Fitting an antibody to a bacterial formyltransferase

A tyrosine sits near the end of a helix in our target, a sequence from bacterial phosphoribosylglycinamide formyltransferase. It offers a binder both an aromatic ring and a hydroxyl group, with a small alanine and several charged residues close by. Here we vary an antibody Fv against this site, one replacement at a time. Every structure, and every gain, loss or lack of change, is estimated by computation rather than measured.

Target sequence: MILSMRIITELKEILYAKGLTLKFVAQELEKRLNKPYTLANLSNKLRNETITYREMKLIAEIIGSNLELK

Starting antibody: VH: EVQLVQSGAEVKKPGASVKVSCKASGYTLTDYIMHWVRQAPGQGLEWIGSISLRASAITYRRKFQGRVTMTADTSTSTVYMELSSLRSEDTAVYYCARTLSRDSFFFLGYWGQGTLVTVSS VL: DVQVTQSPSSLSASVGDRVTITCRSSQSLLDDDGINLLSWYLHKPGKAPQLLIYEASSLASGVPDRFSGSGSGTDFTLTISSLQPEDFATYYCQQSYDPTYTFGQGTKVEIK

This is the structural model for those sequences.
Amino acid sequence: MILSMRIITELKEILYAKGLTLKFVAQELEKRLNKPYTLANLSNKLRNETITYREMKLIAEIIGSNLELK
Amino acid sequence: EVQLVQSGAEVKKPGASVKVSCKASGYTLTDYIMHWVRQAPGQGLEWIGSISLRASAITYRRKFQGRVTMTADTSTSTVYMELSSLRSEDTAVYYCARTLSRDSFFFLGYWGQGTLVTVSS
Amino acid sequence: DVQVTQSPSSLSASVGDRVTITCRSSQSLLDDDGINLLSWYLHKPGKAPQLLIYEASSLASGVPDRFSGSGSGTDFTLTISSLQPEDFATYYCQQSYDPTYTFGQGTKVEIK
């Protein structure tokens, strides 16, 4: 069985390469969305793949990366 | 087979710069994060920083910020670390190290043979 | 930065002995996936460091099974079940919970 890499793993790898953490991203999302947004909220959405496209676009902006449309 | 082959030993005077190369083979350079670690005589291992071509990112440990520059040349599958304004305490063996895998990117699975840089008057 | 501290700084042991080295972290290294971001390396003078254990307890490829890792959160242990002559080395733990990575100060294992 071949396991595909999860989106949370891909994002974490990019974050670590940039010296950033999911906690930092969650804090920045909270600011930009103007609502509570915890590390647990972010981790769960990424792990369960329930994160929205809007949220992923904001993450890309936060870390200075691009998100290509499927 | 993953291999990391580093450039040879260097002897430098204080104030000079040194550029160490790390030639990678057995994998695509742009797919994995490359780290630099050093060990001064009688000391432990010290992380210097990392470069990821995939993420277009370079991160340095704060104490090296402003003196270290990491670059890469994909056409030769080589990464470089340049350390400037050398001091005697920069005398160390410098290692490049690649992450274990894409899934286990947190860990340093493959290491170069080391490059001794000696800084002396 | 997350700090990791090893104990002891050095030890002397005979071939065949069980050796235990501990690593303690200033904060939990357990990530959001329940994975301990702690690794162990072996380092001999004149050689490159070698990864022994990753994720606190996973044995790296090609590493003899006399090496094992245990622990979770802040307290971790490297065990060599039966020390061999080639195991004379300095051992380092490393945290990778913080992207700026830090190593323990090292534990030198000397053969009596």
């Amino acid at each position: 069985m071949i396991l595909s890499m999860r989106i949370i793993t891909e994002l974490k790898e990019i974050l670590y390469a940039k010296g950033l953490t999911l906690k930092f991203v969650a804090q920045e999302l909270e600011k930009r969305l103007n609502k509570p947004y915890t590390l647990a909220n972010l981790s769960n959405k990424l792990r369960n793949e329930t994160i929205t496209y809007r949220e992923m676009k904001l993450i890309a902006e936060i870390i200075g990366s691009n998100l290509e449309l499927k | 087979e993953v291999q990391l082959v580093q450039s040879g030993a260097e002897v430098k005077k204080p104030g000079a710069s040194v550029k160490v190369s790390c030639k990678a083979s057995g994998y695509t350079l742009t797919d994995y994060i490359m780290h630099w670690v050093r060990q001064a005589p009688g000391q432990g291992l010290e992380w210097i920083g990392s470069i990821s071509l995939r993420a277009s990112a370079i991160t340095y440990r704060r104490k090296f910020q402003g003196r270290v520059t990491m670059t890469a040349d994909t056409s030769t599958s080589t990464v470089y670390m340049e350390l400037s304004s050398l001091r005697s305490e920069d005398t160390a063996v410098y290692y490049c190290a690649r992450t274990l895998s894409r899934d286990s990117f947190f860990f340093l699975g493959y290491w170069g043979q080391g490059t001794l840089v000696t800084v002396s008057s | 930065d997350v700090q990791v501290t090893q104990s002891p700084s050095s030890l002397s042991a005979s071939v065949g002995d069980r050796v235990t080295i501990t690593c303690r972290s200033s904060q939990s290294l357990l990530d959001d996936d329940g994975i301990n971001l702690l690794s162990w390396y072996l380092h001999k003078p004149g050689k490159a460091p070698q990864l022994l254990i990753y994720e606190a307890s996973s044995l790296a490829s090609g590493v003899p099974d006399r090496f094992s890792g245990s622990g979770s959160g802040t307290d971790f242990t490297l065990t060599i079940s039966s020390l061999q002559p080639e195991d004379f080395a300095t051992y380092y733990c490393q945290q990778s919970y913080d992207p700026t990575y830090t190593f323990g100060q090292g534990t030198k294992v000397e053969i009596k």

Antibody residues carry H: for the heavy chain or L: for the light, numbered sequentially along each, while target residues have no prefix. Each candidate is built from the running best, initially the starting antibody, and compared with it.

Q: H:Ser52, in CDR-H2, only grazes Ala17. What does H:Ser52Thr do?

A: It is predicted to be very damaging, and no reliable binding pose emerges. Threonine adds a methyl branch right beside the backbone, where there may be little room.

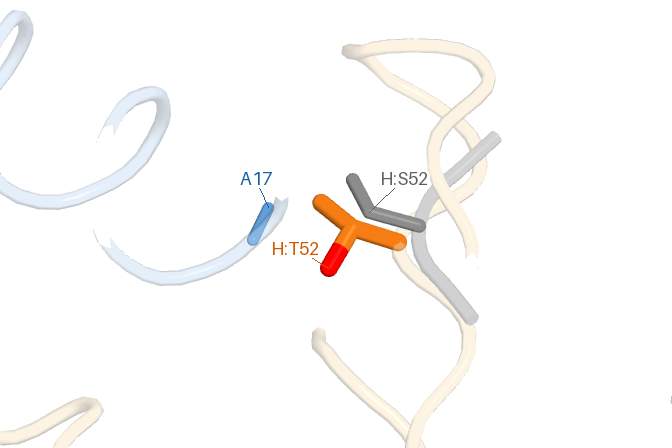
H:Ser52Thr beside Ala17, with the old side chain in gray, the new one in orange and the target in blue. Only one of the repeated predictions is pictured each time, with dashes for its possible hydrogen bonds; the discussion ignores those that don't recur across predictions.

Q: H:Ile33, in CDR-H1, rests against Ala17. How does H:Ile33Leu fare?

A: The modelled interface deteriorates sharply, leaving the antibody without a dependable placement. These side chains are isomers, so shape probably matters here beyond hydrophobicity alone.

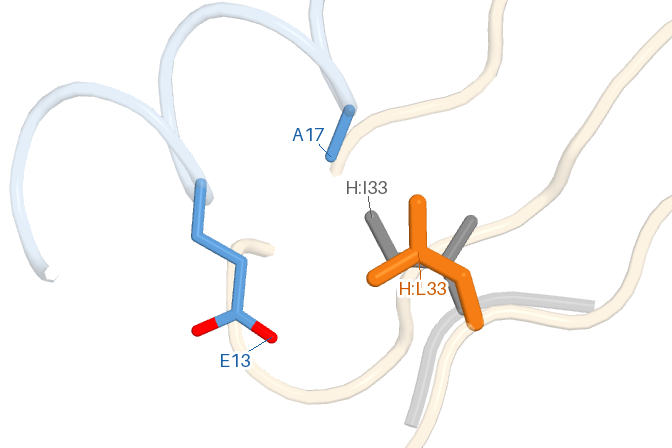
H:Ile33Leu laid onto the earlier design's pose, with Glu13 and Ala17.

Q: L:Leu37, in CDR-L1, makes faint contact with Tyr16. What follows from L:Leu37Asp?

A: This replacement is predicted to be severely damaging. There is no trustworthy complex to inspect, but a carboxylate may be costly in a spot where leucine could be sheltered from water.

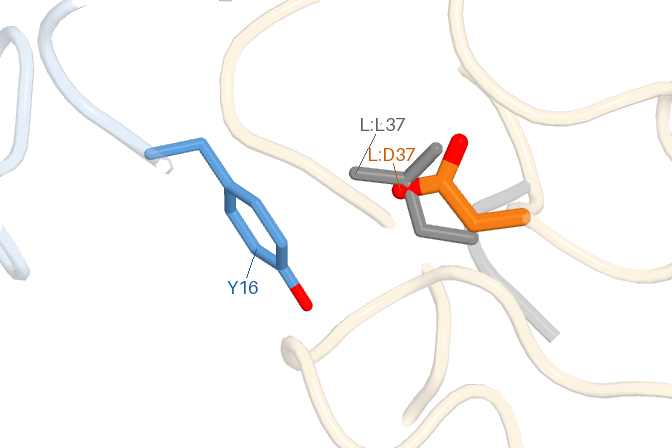
L:Leu37Asp next to the target's Tyr16.

Q: L:Tyr101, in CDR-L3, also just brushes Tyr16. What happens with L:Tyr101Gln?

A: The modelled interface improves, and this candidate becomes the running best. The glutamine lies against Tyr16 and hydrogen bonds to it, although a backbone hydrogen bond from L:Tyr97 to Tyr16 is lost. A slimmer, flexible amide seems to meet the target's tyrosine more easily than a second ring does.

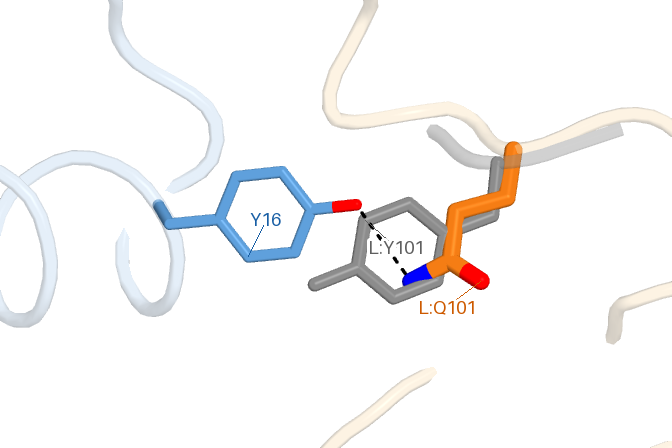
L:Tyr101Gln shown with Tyr16.

Q: H:Phe106, in CDR-H3, leans on Tyr16. What is the effect of H:Phe106Arg?

A: It is predicted to be advantageous and is carried forward. Arginine still presses against Tyr16, while two links disappear: a salt bridge from H:Arg54 to Glu13 and a backbone hydrogen bond from L:Ser96 to Tyr16. A flat, positive guanidinium group can pair well with an aromatic ring, but the contacts alone do not explain the gain.

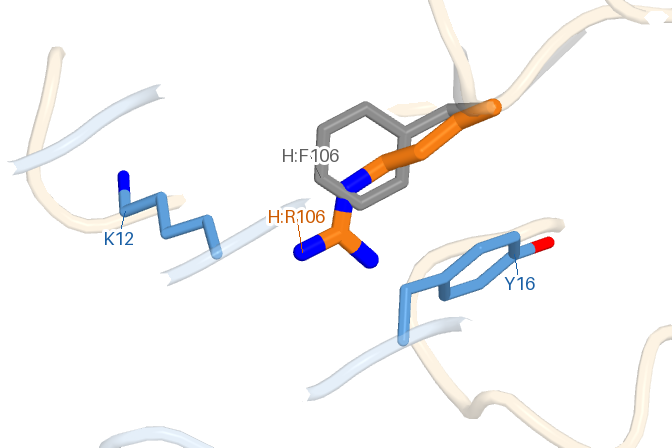
H:Phe106Arg with Lys12 and Tyr16.

Q: L:Asp33, in CDR-L1, forms salt bridges with Arg6, Lys12 and Arg47. What if L:Asp33Gln removes its charge?

A: The change is predicted to be tolerated, and the running best stays as it is. Glutamine touches Ile8 and hydrogen bonds to Lys12, while neighbouring L:Asp32 loses its salt bridge and backbone hydrogen bond to Arg47. The new contacts may offset the losses, or these bridges may contribute little.

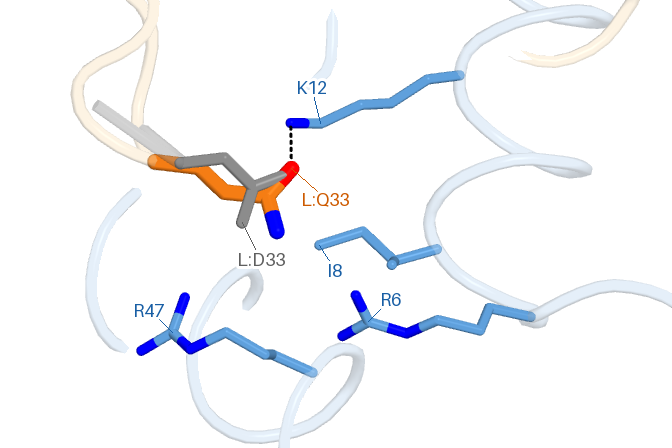
L:Asp33Gln among Arg6, Ile8, Lys12 and Arg47.

Q: L:Asp32, in the same loop, makes salt bridges to Lys12 and Arg47, a backbone hydrogen bond to Arg47, and both packing contact and a hydrogen bond with Ser43. How does L:Asp32Glu compare?

A: The modelled interface holds about level, so aspartate stays. Glutamate lies against Lys12 and Ser43 and keeps the Lys12 bridge, but the Arg47 links and Ser43 hydrogen bond go, as does the bridge from L:Asp33 to Arg6. Packing by the longer chain perhaps compensates.

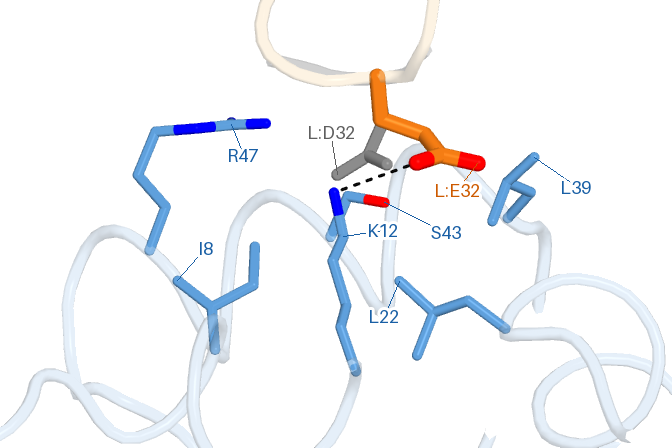
L:Asp32Glu with nearby target residues, including Lys12, Ser43 and Arg47.

Q: What if the same aspartate, with its links to Lys12, Ser43 and Arg47, becomes aromatic through L:Asp32Phe?

A: The modelled interface deteriorates. Phenylalanine retains contact with Ser43 and the backbone hydrogen bond to Arg47, but makes no salt bridges, and L:Asp33 again lets go of Arg6. Comparison with glutamate suggests that an acid able to reach Lys12 is useful here.

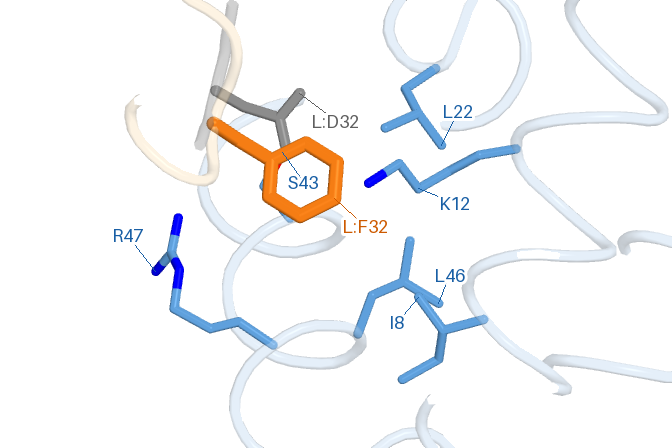
L:Asp32Phe in a view that includes Lys12, Ser43 and Arg47.

Q: Back in CDR-H2, where H:Ser52 lightly touches Ala17, what does H:Ser52Val bring?

A: It is predicted to be highly damaging. Valine settles on Ala17, but the antibody shifts. H:Ile33 moves from Ala17 to Tyr16, H:Ala57 leaves Lys18, and H:Thr59 loses its hydrogen bond to the Ala17 backbone, while H:Asp103 picks up Arg6 and Thr9. Valine and threonine both branch at the beta carbon, which points to that shape as the problem.

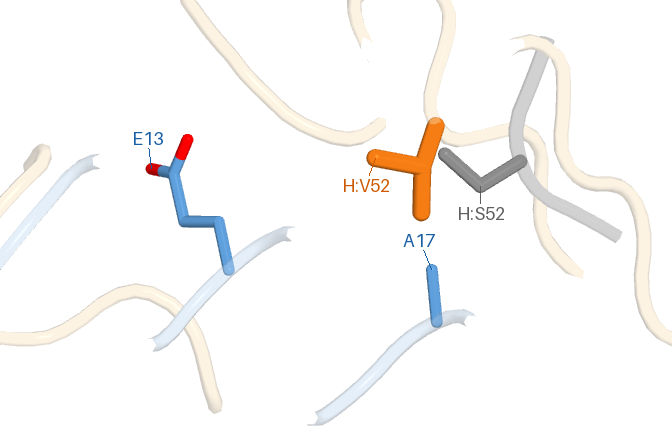
H:Ser52Val alongside Glu13 and Ala17.

Q: H:Thr59, in CDR-H2, hydrogen bonds to the backbone of Ala17. Where does H:Thr59Asp lead?

A: It is predicted to be tolerated, with no clear gain, and is not kept. Aspartate only skims Tyr16, Ala17 and Gly19, while H:Arg54 regains its salt bridge with Glu13. One polar link may be making up for the other.

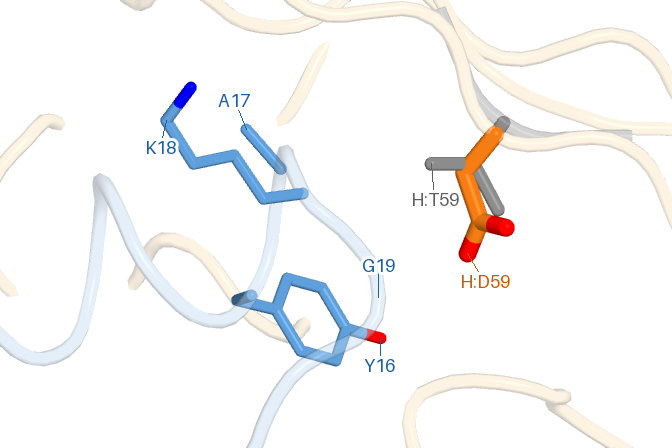
H:Thr59Asp near Tyr16, Ala17, Lys18 and Gly19.

Q: H:Phe105, in CDR-H3, lies across Lys12, Glu13 and Tyr16. What comes of H:Phe105Leu?

A: The modelled interface deteriorates greatly, and no convincing pose is found. Leucine is still hydrophobic, but it probably lacks the broad, flat surface needed to cover this stretch of helix.

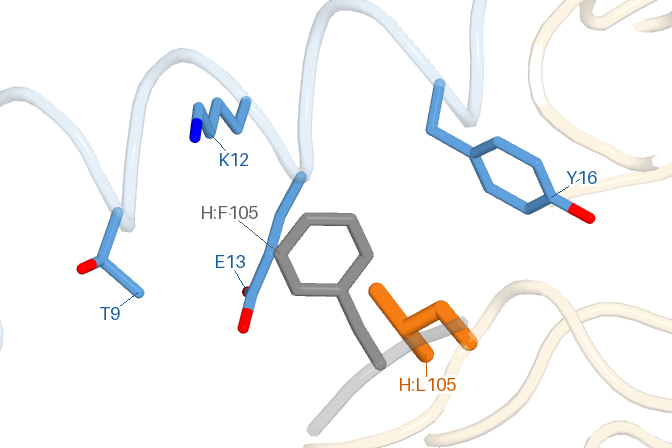
H:Phe105Leu with Thr9, Lys12, Glu13 and Tyr16.

Q: H:Ile33 sits against Ala17. How does a larger side chain, H:Ile33Phe, do there?

A: It is predicted to be damaging. The ring reaches Glu13, Tyr16 and Ala17, and L:Ser96 gains a backbone hydrogen bond to Tyr16. However, H:Arg102 loses its packing against Glu13, L:Pro99 its contact with Thr21 and L:Asp33 its bridge to Arg6, while H:Arg106 comes close to the similarly charged Lys12. These disturbances likely outweigh the local gain.

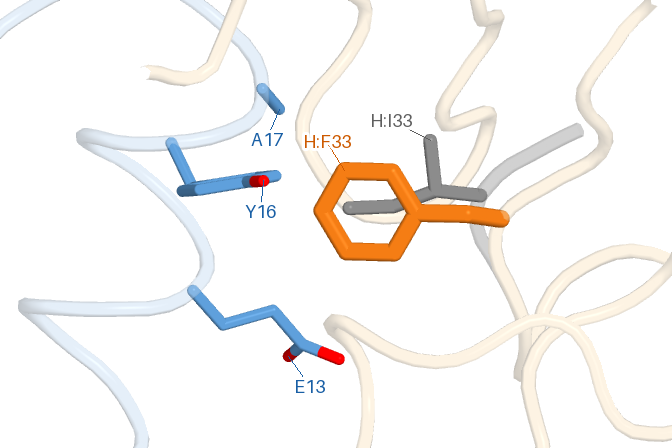
H:Ile33Phe beside Glu13, Tyr16 and Ala17.

Q: H:Ser52 still has only its glancing contact with Ala17. What about H:Ser52Phe?

A: The modelled interface improves, making this the new running best. Phenylalanine rests on Glu13 and Ala17, and L:Ser96 now sits against Tyr16. Unlike threonine and valine, it has an unbranched beta carbon, so it may clear a narrow spot near the backbone and place its bulk farther out, on the helix.

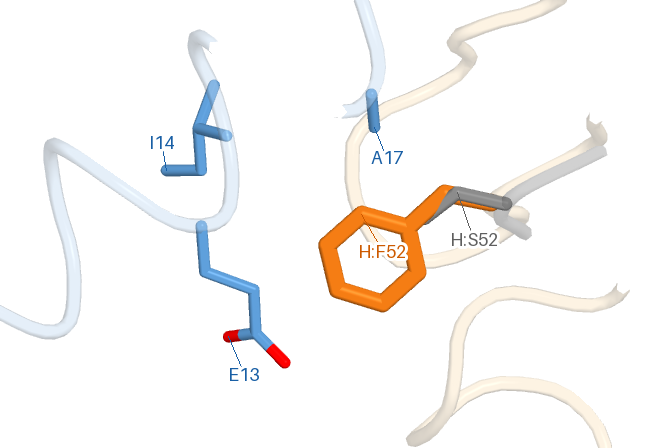
H:Ser52Phe shown with Glu13, Ile14 and Ala17.

Q: L:Gln101 lies against Tyr16 and hydrogen bonds to it. What does L:Gln101His change?

A: The replacement is predicted to be damaging, so glutamine remains. Histidine makes the same kinds of contact with Tyr16, but L:Ser96 no longer touches that residue. As with the original tyrosine, a rigid ring may fit less comfortably than a flexible amide.

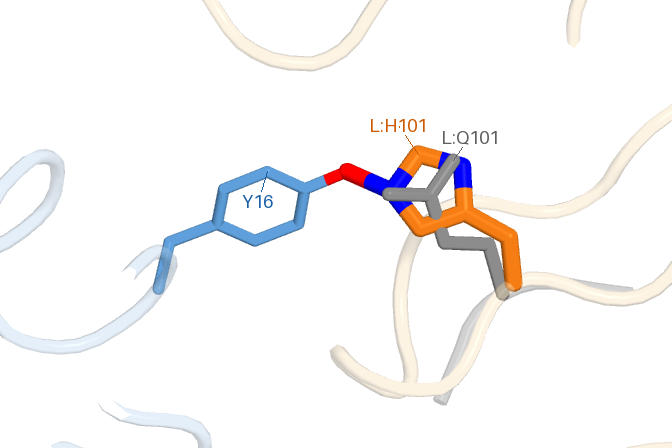
L:Gln101His next to Tyr16.

Q: H:Arg54, in CDR-H2, scarcely reaches Glu10. How does H:Arg54Lys turn out?

A: The modelled interface is essentially unchanged, and arginine is retained. Lysine finds no lasting contact with the target, consistent with a peripheral position that contributes little in this design.

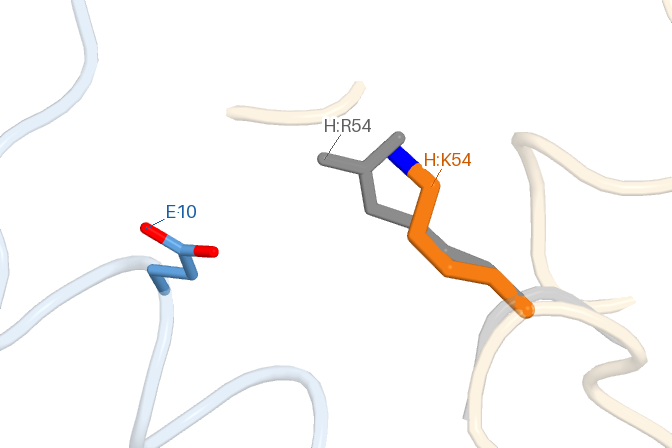
H:Arg54Lys with the target's Glu10.

Q: H:Phe105 now covers Thr9 as well as Lys12, Glu13 and Tyr16. What is the result of H:Phe105Arg?

A: It is predicted to be strongly damaging, with no credible placement of the antibody. Arginine would bring a positive charge near Lys12, but since neutral leucine also fares badly, losing the aromatic ring is the likelier shared cause.

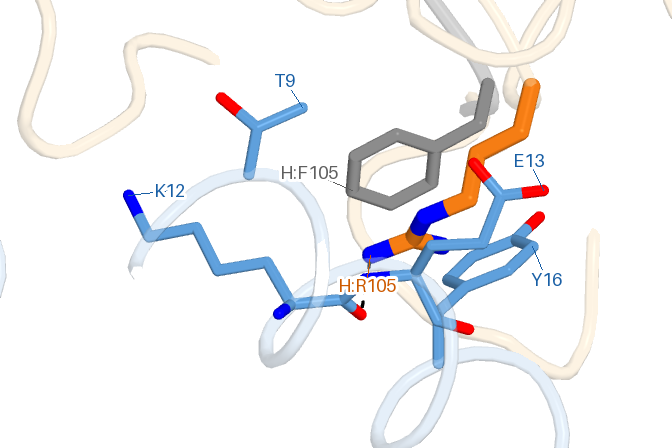
H:Phe105Arg alongside Thr9, Lys12, Glu13 and Tyr16.

Q: H:Ala55, in CDR-H2, nestles against Ile14. What happens with H:Ala55Tyr?

A: The modelled interface deteriorates steeply. Tyrosine touches Glu13, Ile14 and Ala17 and hydrogen bonds to Glu13. Meanwhile H:Ile33 slides from Ala17 to Tyr16, H:Arg102 stops packing against Glu13, and L:Asp32 loses its bridge to Lys12. The large ring appears to gain its contacts by pushing the rest of the interface out of register.

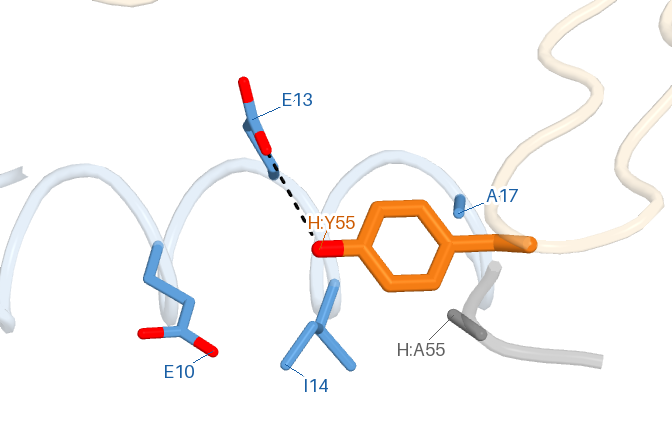
H:Ala55Tyr among Glu10, Glu13, Ile14 and Ala17.

The best design overall combines L:Tyr101Gln, H:Phe106Arg and H:Ser52Phe. Its interface is modelled with confidence and is predicted to be far better than that of the starting antibody.

Final antibody: VH: EVQLVQSGAEVKKPGASVKVSCKASGYTLTDYIMHWVRQAPGQGLEWIGSIFLRASAITYRRKFQGRVTMTADTSTSTVYMELSSLRSEDTAVYYCARTLSRDSFRFLGYWGQGTLVTVSS VL: DVQVTQSPSSLSASVGDRVTITCRSSQSLLDDDGINLLSWYLHKPGKAPQLLIYEASSLASGVPDRFSGSGSGTDFTLTISSLQPEDFATYYCQQSYDPTQTFGQGTKVEIK

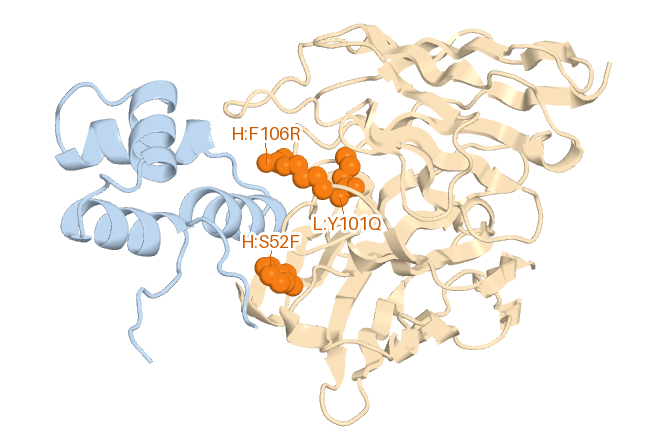
The whole final complex, with the target in pale blue, the antibody in pale orange and side chains that differ from the start as orange spheres.

The predictions favor a binder that fits closely along the target helix from Lys12 to Ala17 and surrounds Tyr16. Around that tyrosine they prefer a flexible hydrogen-bonding amide at L:Gln101, arginine over phenylalanine at H:Arg106, and a broad aromatic ring at H:Phe105, with L:Ser96 and L:Pro99 adding contact. Near Glu13, Ile14 and Ala17, they favor a ring at H:Phe52, the particular shape of H:Ile33 and a small side chain at H:Ala55. H:Arg102 supplies a salt bridge to Glu13, though no candidate tests it.

The target's basic patch of Arg6, Lys12 and Arg47 is met by the acidic run of L:Asp31, L:Asp32 and L:Asp33. The models are more forgiving here, accepting glutamate in place of L:Asp32 or a neutral amide in place of L:Asp33. H:Arg54 and H:Thr59 also allow some latitude.

The predictions argue against beta-branched residues at heavy position 52, leucine or phenylalanine in place of H:Ile33, bulk at H:Ala55 and removal of the H:Phe105 ring. On the light chain, they disfavor an acid in place of L:Leu37 and rings in place of L:Asp32 or L:Gln101. Extra contact seems to help only when the rest of the interface can stay seated.